Designing a minibinder for a RimI-like acetylase

How does a small helical protein grip a surface where alanines and leucines lie among polar side chains and backbone groups? Covering the greasy parts is generally favorable, but a buried polar group needs a partner to replace the water it loses. This is the problem posed by a site on a ribosomal protein S18 acetylase RimI-like enzyme from Gammaproteobacteria.

The target sequence, possibly one domain of the protein: MDNASLKIEIADYHNAAHRAGIITLMSAYALDPMGGGEVLPHEVLMNLCDALAGEVGAITLLAFDGENAVALLTALRGFSTFKCKPLLNIHDVMVLSQYRGQGLSDRMIAVLEEFARCHDYCKLTLEVLANNLSAQRVYQRCGFAPYELDPEQGAATFWQKQLI

The starting binder: DRDRELALDLVKQAYFFYKNGIITEDALLKMFDVYADPEADGIFSRYPEDVLEEVRKQFPDYPETLRKLEEIINR

Modelled complex:
């Protein structure tokens, strides 16, 4: 497998091949191999790309091996109040298992970084599980570090409240 | 018809995943069970003849798996 020959593209959410690529990779992601995971909900399958097209600042990168989408990265626009500038939060990074370990995540992050610099975004952010050491190594190699205002107060954590 | 093209692309990609060991047979069958469910208006249930034709085209080297997929699609 020659990752150097793979084509990384910024997705057009109205392009049929890009839509198919996004949906098929998200379907594979939902089925994640830890015992036959969940099938992507039908609502998501039918509506995701149109929803992303309406999300201001959403960007998806796709990697193609021929006609097969084999990796994606979706980033969503956020805002840094302290810098008074937009940022991109990397929401999804998915690489099919057979394409892992070959720097494809690094390449997609580099493409996103170039895009972000050219469009005056002030930073890239992401959330990564504390026990996902392999992803953390990739992100550290790409220049990411845990967010800490004061090391004695610890790193920020990610919290949610379900509303639906 | 984007929905028809999506259904066919999902079959092709499911074959690619199964052929390459990315998903198990059980995961493949679970996917088809959900997407071919007419009570849920599953995308495969909207185009059963097209999906069946595509499955027969993609899975000829896996005859037992093919029979299981056909049973799910034709239910």
């Amino acid at each position: 497998m020659d990752n150097a020959s793979l084509k990384i593209e910024i997705a057009d959410y109205h392009n049929a091949a890009h839509r198919a690529g996004i949906i098929t990779l998200m379907s594979a992601y939902a089925l994640d191999p830890m015992g036959g995971g969940e099938v992507l909900p039908h609502e998501v399958l039918m509506n995701l790309c149109d929803a992303l097209a309406g999300e201001v600042g959403a960007i998806t990168l796709l990697a193609f091996d021929g006609e097969n989408a084999v990796a994606l990265l979706t980033a969503l626009r956020g805002f840094s109040t302290f810098k008074c500038k937009p940022l991109l939060n990397i929401h999804d990074v998915m690489v099919l298992s057979q394409y892992r370990g070959q720097g494809l995540s690094d390449r997609m992050i580099a493409v996103l970084e170039e895009f972000a610099r050219c469009h005056d975004y002030c930073k890239l952010t992401l959330e990564v599980l504390a026990n996902n050491l392999s992803a953390q190594r990739v992100y550290q190699r790409c220049g990411f570090a845990p967010y800490e205002l004061d090391p004695e107060q610890g790193a920020a954590t990610f919290w949610q409240k379900q509303l639906i | 018809d984007r929905d028809r093209e999506l259904a066919l692309d999902l079959v092709k990609q499911a074959y690619f995943f199964y052929k390459n060991g990315i998903i198990t047979e059980d995961a493949l069958l679970k996917m088809f069970d959900v997407y071919a469910d007419p009570e849920a208006d599953g995308i495969f249930s909207r185009y059963p003849e097209d999906v069946l034709e595509e499955v027969r085209k993609q899975f000829p080297d896996y005859p037992e798996t093919l029979r299981k997929l056909e049973e799910i699609i034709n239910r």

All structures and effects here come from calculation, and none from experiment. Each variant is made from the incumbent, the best design so far, and compared with it. Replacements always refer to the binder.

1. What does V34I, in helix 2, achieve? Predicted affinity stays about the same. Isoleucine adds one carbon to a branched side chain, but neither the start nor this variant can be placed reliably on the target, so there are no contacts to compare.

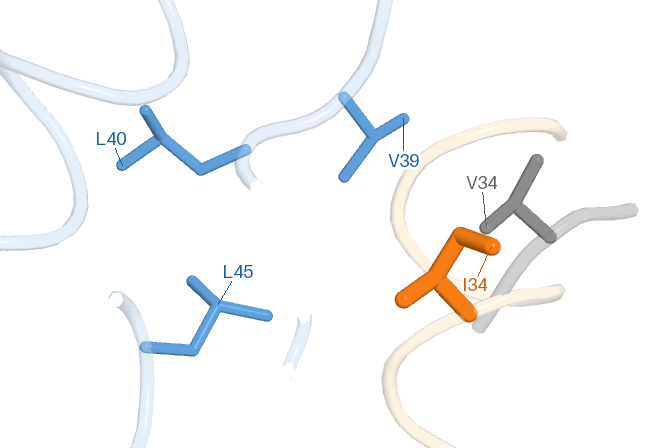
V34I near target Val39, Leu40 and Leu45, with the old side chain gray, the new one orange and target residues blue. The close-ups each come from a single predicted structure, whose polar contacts are dashed; the text goes by what most predictions agree on, which may be fewer bonds.

2. Does I22L, in the loop after helix 1, matter? The variant comes out level in the prediction. Moving the branch point preserves size and greasiness, and the binding position remains unsettled.

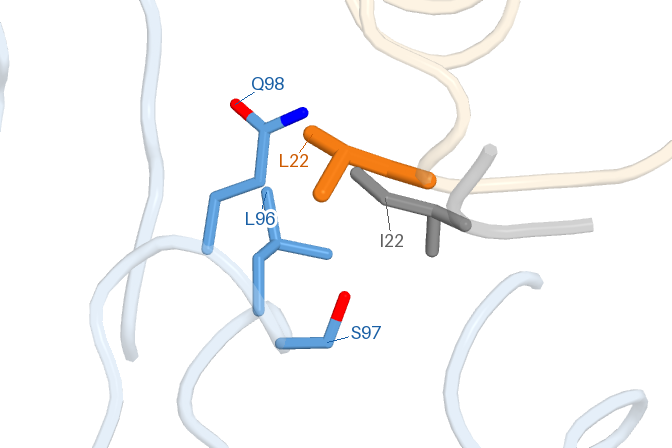
I22L beside target Leu96, Ser97 and Gln98.

3. What about a positive charge on helix 1, through Q13K? Expected binding is essentially unchanged. Trading a neutral amide for lysine's amine still yields no trustworthy complex.

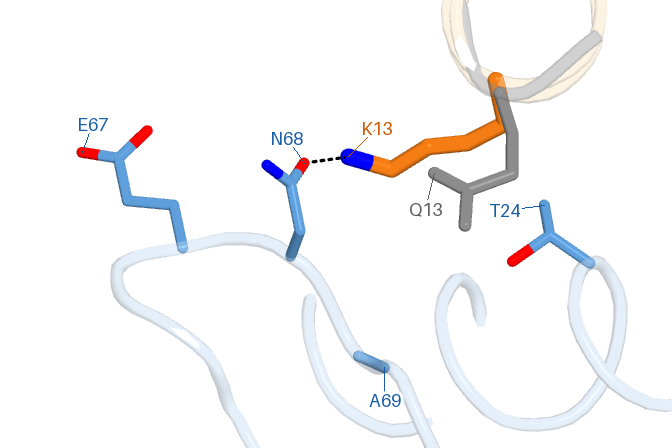
Q13K with target Thr24, Glu67, Asn68 and Ala69.

4. How does a shorter side chain, Q13S, fare? It too ties with the start in the prediction. Serine's small hydroxyl leaves the docking uncertain, and the starting design remains the incumbent.

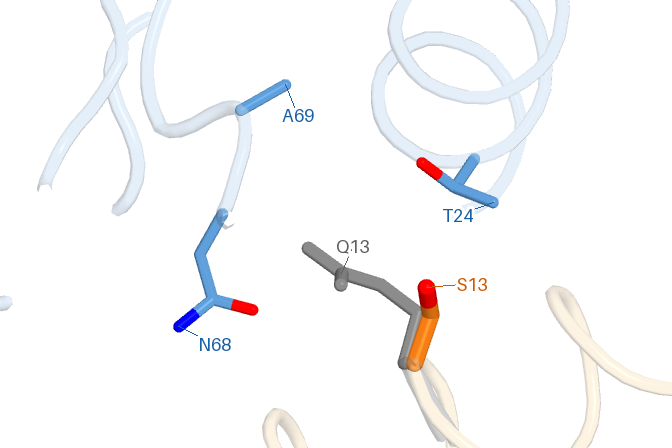
Q13S with target Thr24, Asn68 and Ala69.

5. What happens with R2F, at the beginning of helix 1? This variant is expected to be a stronger binder and becomes the incumbent. The binder now takes a defined position, with its Phe2 against target His14, Asn15, Ala16 and Arg19. A neutral ring plausibly covers this patch better than arginine, which could also be repelled by the target's Arg19.

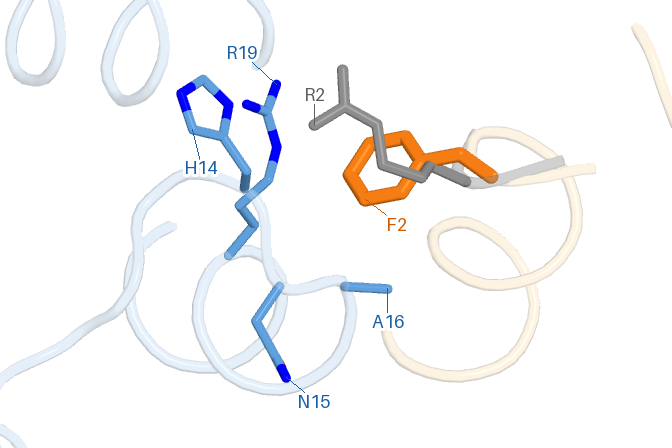
R2F, with the old binder laid onto the new pose, near target His14, Asn15, Ala16 and Arg19.

6. What comes of pairing F2M with M31H in helix 2? Predicted affinity hardly moves, and the incumbent stays. Binder Met2 keeps target Ala16 and Arg19 but lets go of His14 and Asn15. Binder His31 hydrogen-bonds to target Ser27, giving up methionine's contacts with Ala28 and Leu31. Elsewhere, binder Gln13 gains a hydrogen bond to target Thr24, and binder Tyr35 leaves target Ile23. Gains and losses may cancel.

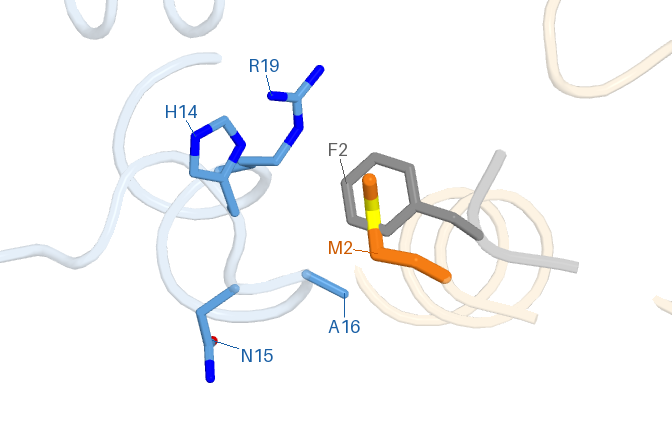
F2M beside target His14, Asn15, Ala16 and Arg19.

7. Does helix 2 suit the aromatic replacement K30Y? The variant comes out behind in the prediction. Binder Lys30 lies against target Val39, whereas with tyrosine the complex is no longer reliably defined. A flexible, charged chain may fit here more easily than a rigid ring.

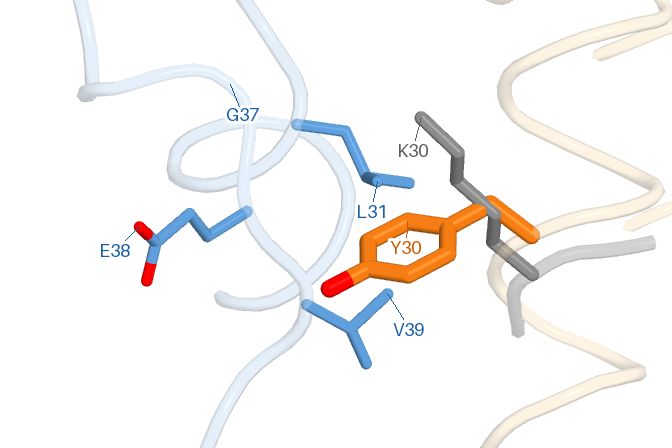
K30Y near target Leu31, Gly37, Glu38 and Val39.

8. How do L6R and D9F act together on helix 1? Predicted affinity is far lower. In the incumbent, Leu6 rests on target Arg19 and Ala20, and Asp9 grazes target Ala16, Ala17 and Ala20. The variant has no dependable placement. Arginine beside the target's Arg19 could be repelled, but neither replacement can be blamed alone.

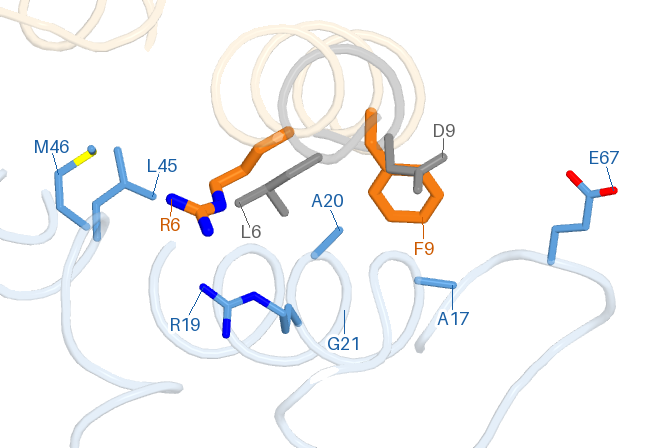
L6R and D9F with target residues including Ala17, Arg19 and Ala20.

9. What does removing a hydroxyl from helix 2, through Y35F, do? The variant is expected to be a far stronger binder and takes over as incumbent. Like tyrosine, binder Phe35 meets target Ile23, and it also reaches Met46. These nonpolar neighbors probably suit a ring with no hydroxyl to satisfy. Binder Gln13 also gains a hydrogen bond to target Thr24, and binder Lys30 a contact with target Leu31.

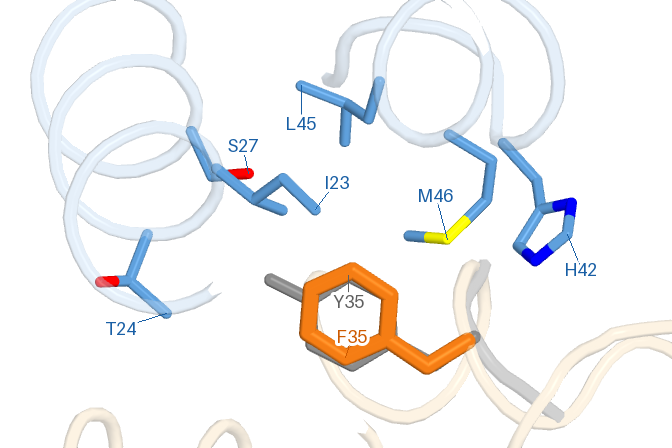
Y35F among target residues including Ile23, His42, Leu45 and Met46.

10. What if that ring becomes a flexible chain, with F35M? Predicted affinity falls steeply. Binder Met35 only brushes target Ile23, His42 and Leu45, where phenylalanine sits snugly against Ile23 and Met46. Binder Met31 also loses target Ala28. Greasiness alone seems insufficient without the ring's bulk and shape.

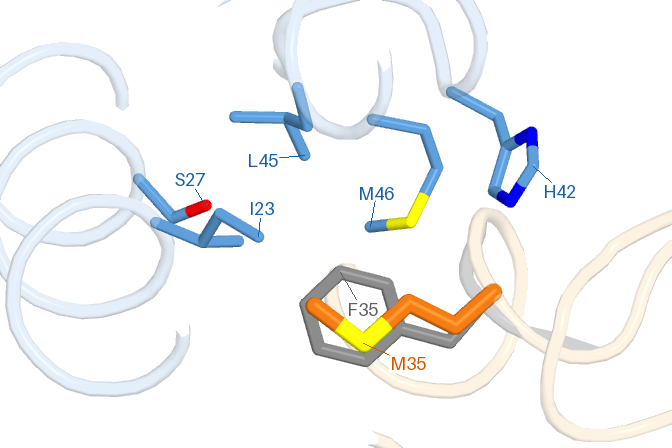
F35M among target Ile23, Ser27, His42, Leu45 and Met46.

11. Where do E5Y and Q13I, both in helix 1, leave the design? It comes out far behind in the prediction, without a credible docking position. In the incumbent, Glu5 touches target Ala16, while Gln13 contacts target Ala20, Thr24 and Asn68 and hydrogen-bonds to Thr24 and the backbone of Ala69. Isoleucine's side chain cannot make those bonds, though this pair does not separate the two replacements.

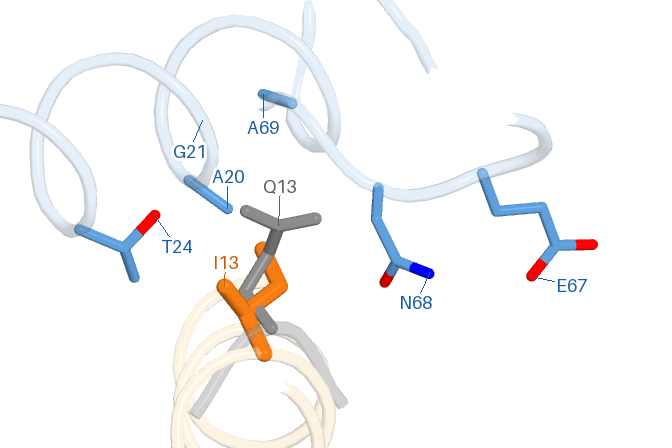
Q13I with target residues including Ala20, Thr24, Asn68 and Ala69.

12. What do the loop replacements A40Y and G42S bring? Predicted affinity is higher, and both enter the incumbent. Binder Tyr40 leans on target His42, which alanine only skims, while binder Ser42 touches it as lightly as glycine does. The backbone of binder Ile43 loses its hydrogen bond to that histidine. The new ring contact may outweigh this loss, but the credit belongs to the pair.

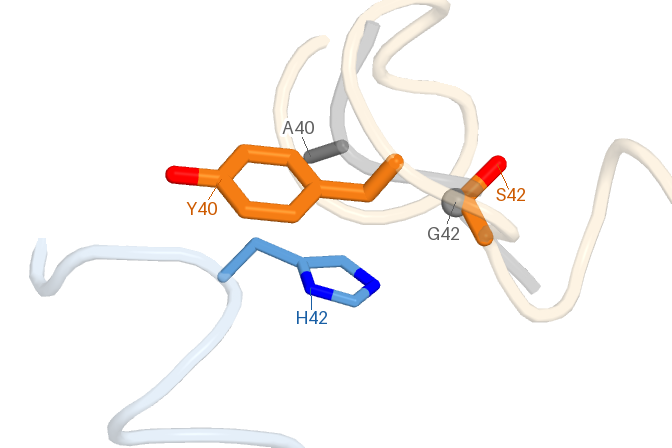
A40Y and G42S beside target His42.

13. How does helix 2 respond to M31F? This variant is expected to be a far weaker binder. Binder Met31 spans target Ser27, Ala28 and Leu31, whereas the ring meets Thr24 and Ser27. Binder Gln13 loses packing against target Asn68 and Ala69, and binder Lys30 against target Leu31, although binder Phe35 gains target His42 and Leu45. The bulkier side chain appears to shift the wider interface.

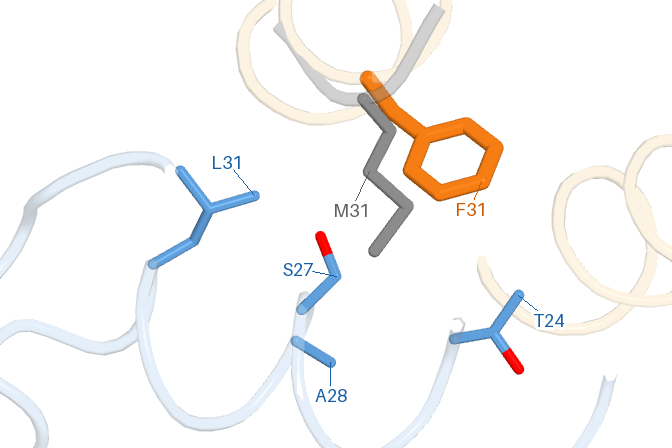
M31F with target Thr24, Ser27, Ala28 and Leu31.

14. What does Q13I do by itself? Predicted affinity is much lower. Binder Ile13 contacts target Ala20 and Thr24, but glutamine's hydrogen bonds to target Thr24 and the Ala69 backbone disappear. Binder Asp9 also loses its packing and hydrogen bond with target Ala17. In this docked arrangement, the position seems to need glutamine's polar tip. The earlier ties for lysine and serine say little, since those designs lack a settled placement.

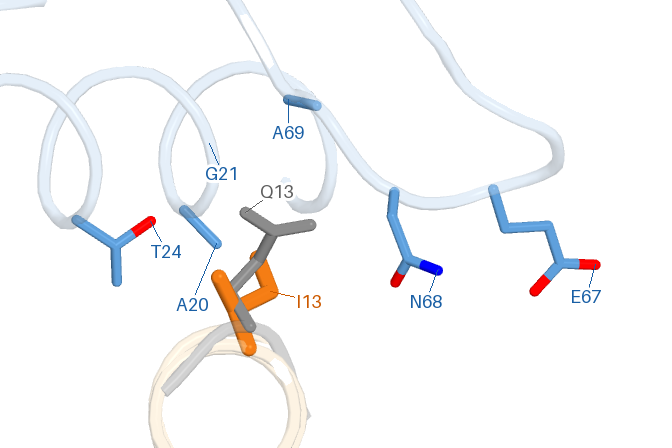
Q13I near target Ala20, Gly21, Thr24, Glu67, Asn68 and Ala69.

15. What follows when F17Q swaps a ring for an amide in helix 1? The variant comes out ahead in the prediction and becomes the incumbent. Binder Phe17 covers target Thr24, Leu25, Ala28 and Leu96. Glutamine keeps only the Leu96 packing but hydrogen-bonds to the backbone of target Thr24, while binder Gln13 loses its bond to that residue. Satisfying a backbone group may be worth more here than broad nonpolar contact.

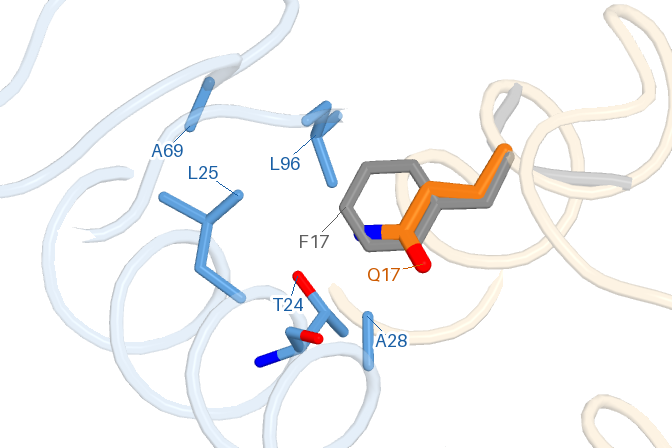
F17Q with target Thr24, Leu25, Ala28, Ala69 and Leu96.

16. Does a negative charge on helix 2, A27E, make a difference? Expected binding is about equal, so alanine stays. Both side chains contact target Leu31, and glutamate's charged end finds no evident partner, perhaps remaining in water.

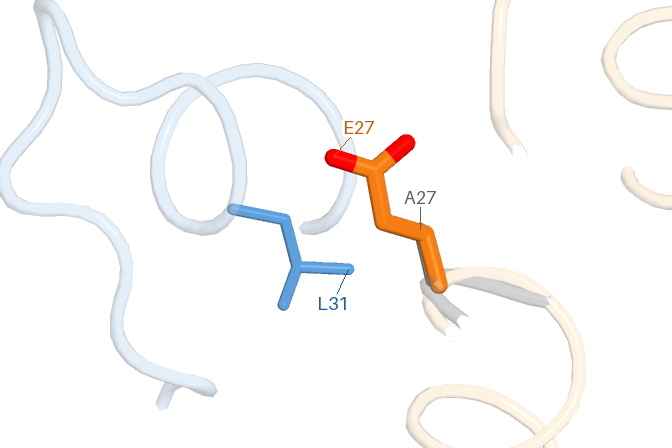
A27E beside target Leu31.

17. What does a larger ring in helix 1, F16W, offer? The prediction is a draw, and the incumbent holds. Either ring lies against target Asn68, Val70 and Tyr99. Binder Ile23 gains target Ala28, but binder Gln13 and Gln17 lose packing with target Asn68 and Leu96, respectively. The added bulk seems merely to redistribute contact.

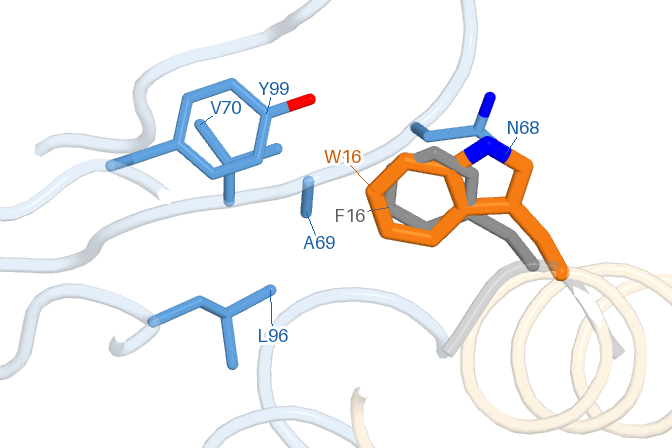
F16W among target residues including Asn68, Val70 and Tyr99.

18. How does F16H fare alongside the loop replacement S42Y? The variant is expected to be a weaker binder. Binder His16 hydrogen-bonds to target Asn68 but abandons Val70 and Tyr99. Binder Tyr42 meets target Met46 in place of serine's light touch on His42, and binder Ile23 gains target Ala28. Lost nonpolar cover at binder position 16 is a plausible cause, though neither replacement is tested alone.

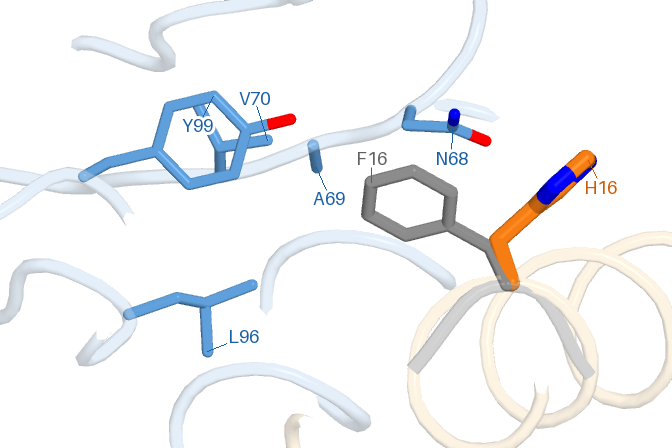
F16H with target Asn68, Ala69, Val70, Leu96 and Tyr99.

The best design overall is variant 15, which carries R2F, F17Q, Y35F, A40Y and G42S. Its interface is modelled with confidence, and it comes out far ahead of the start in the prediction.

Its sequence: DFDRELALDLVKQAYFQYKNGIITEDALLKMFDVFADPEYDSIFSRYPEDVLEEVRKQFPDYPETLRKLEEIINR

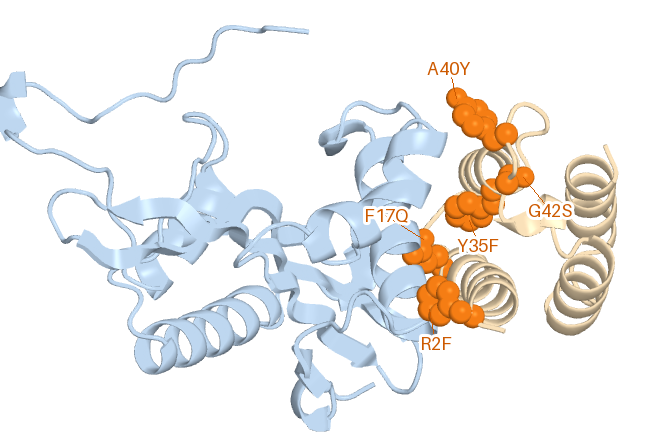
The final complex, with the target pale blue, the binder pale orange and side chains that differ from the start as orange spheres.

What, then, does this target want? Along the binder's helix 1, the predictions favor nonpolar groups flanking polar ones. Phe2, Leu6 and Leu10 cover the target from His14 to Ile23, and a large aromatic at binder position 16 meets target Val70 and Tyr99. Binder Asp9, Gln13 and Gln17 hydrogen-bond to the target backbone at Ala17, Ala69 and Thr24, respectively.

On helix 2 and the following loop, the predictions favor a flexible Met31 against target Ser27, Ala28 and Leu31, Phe35 against target Ile23, and Tyr40, introduced with Ser42, against target His42. They disfavor isoleucine at binder position 13, tyrosine at 30, phenylalanine at 31, and tyrosine or methionine at 35, as well as L6R with D9F and F16H with S42Y.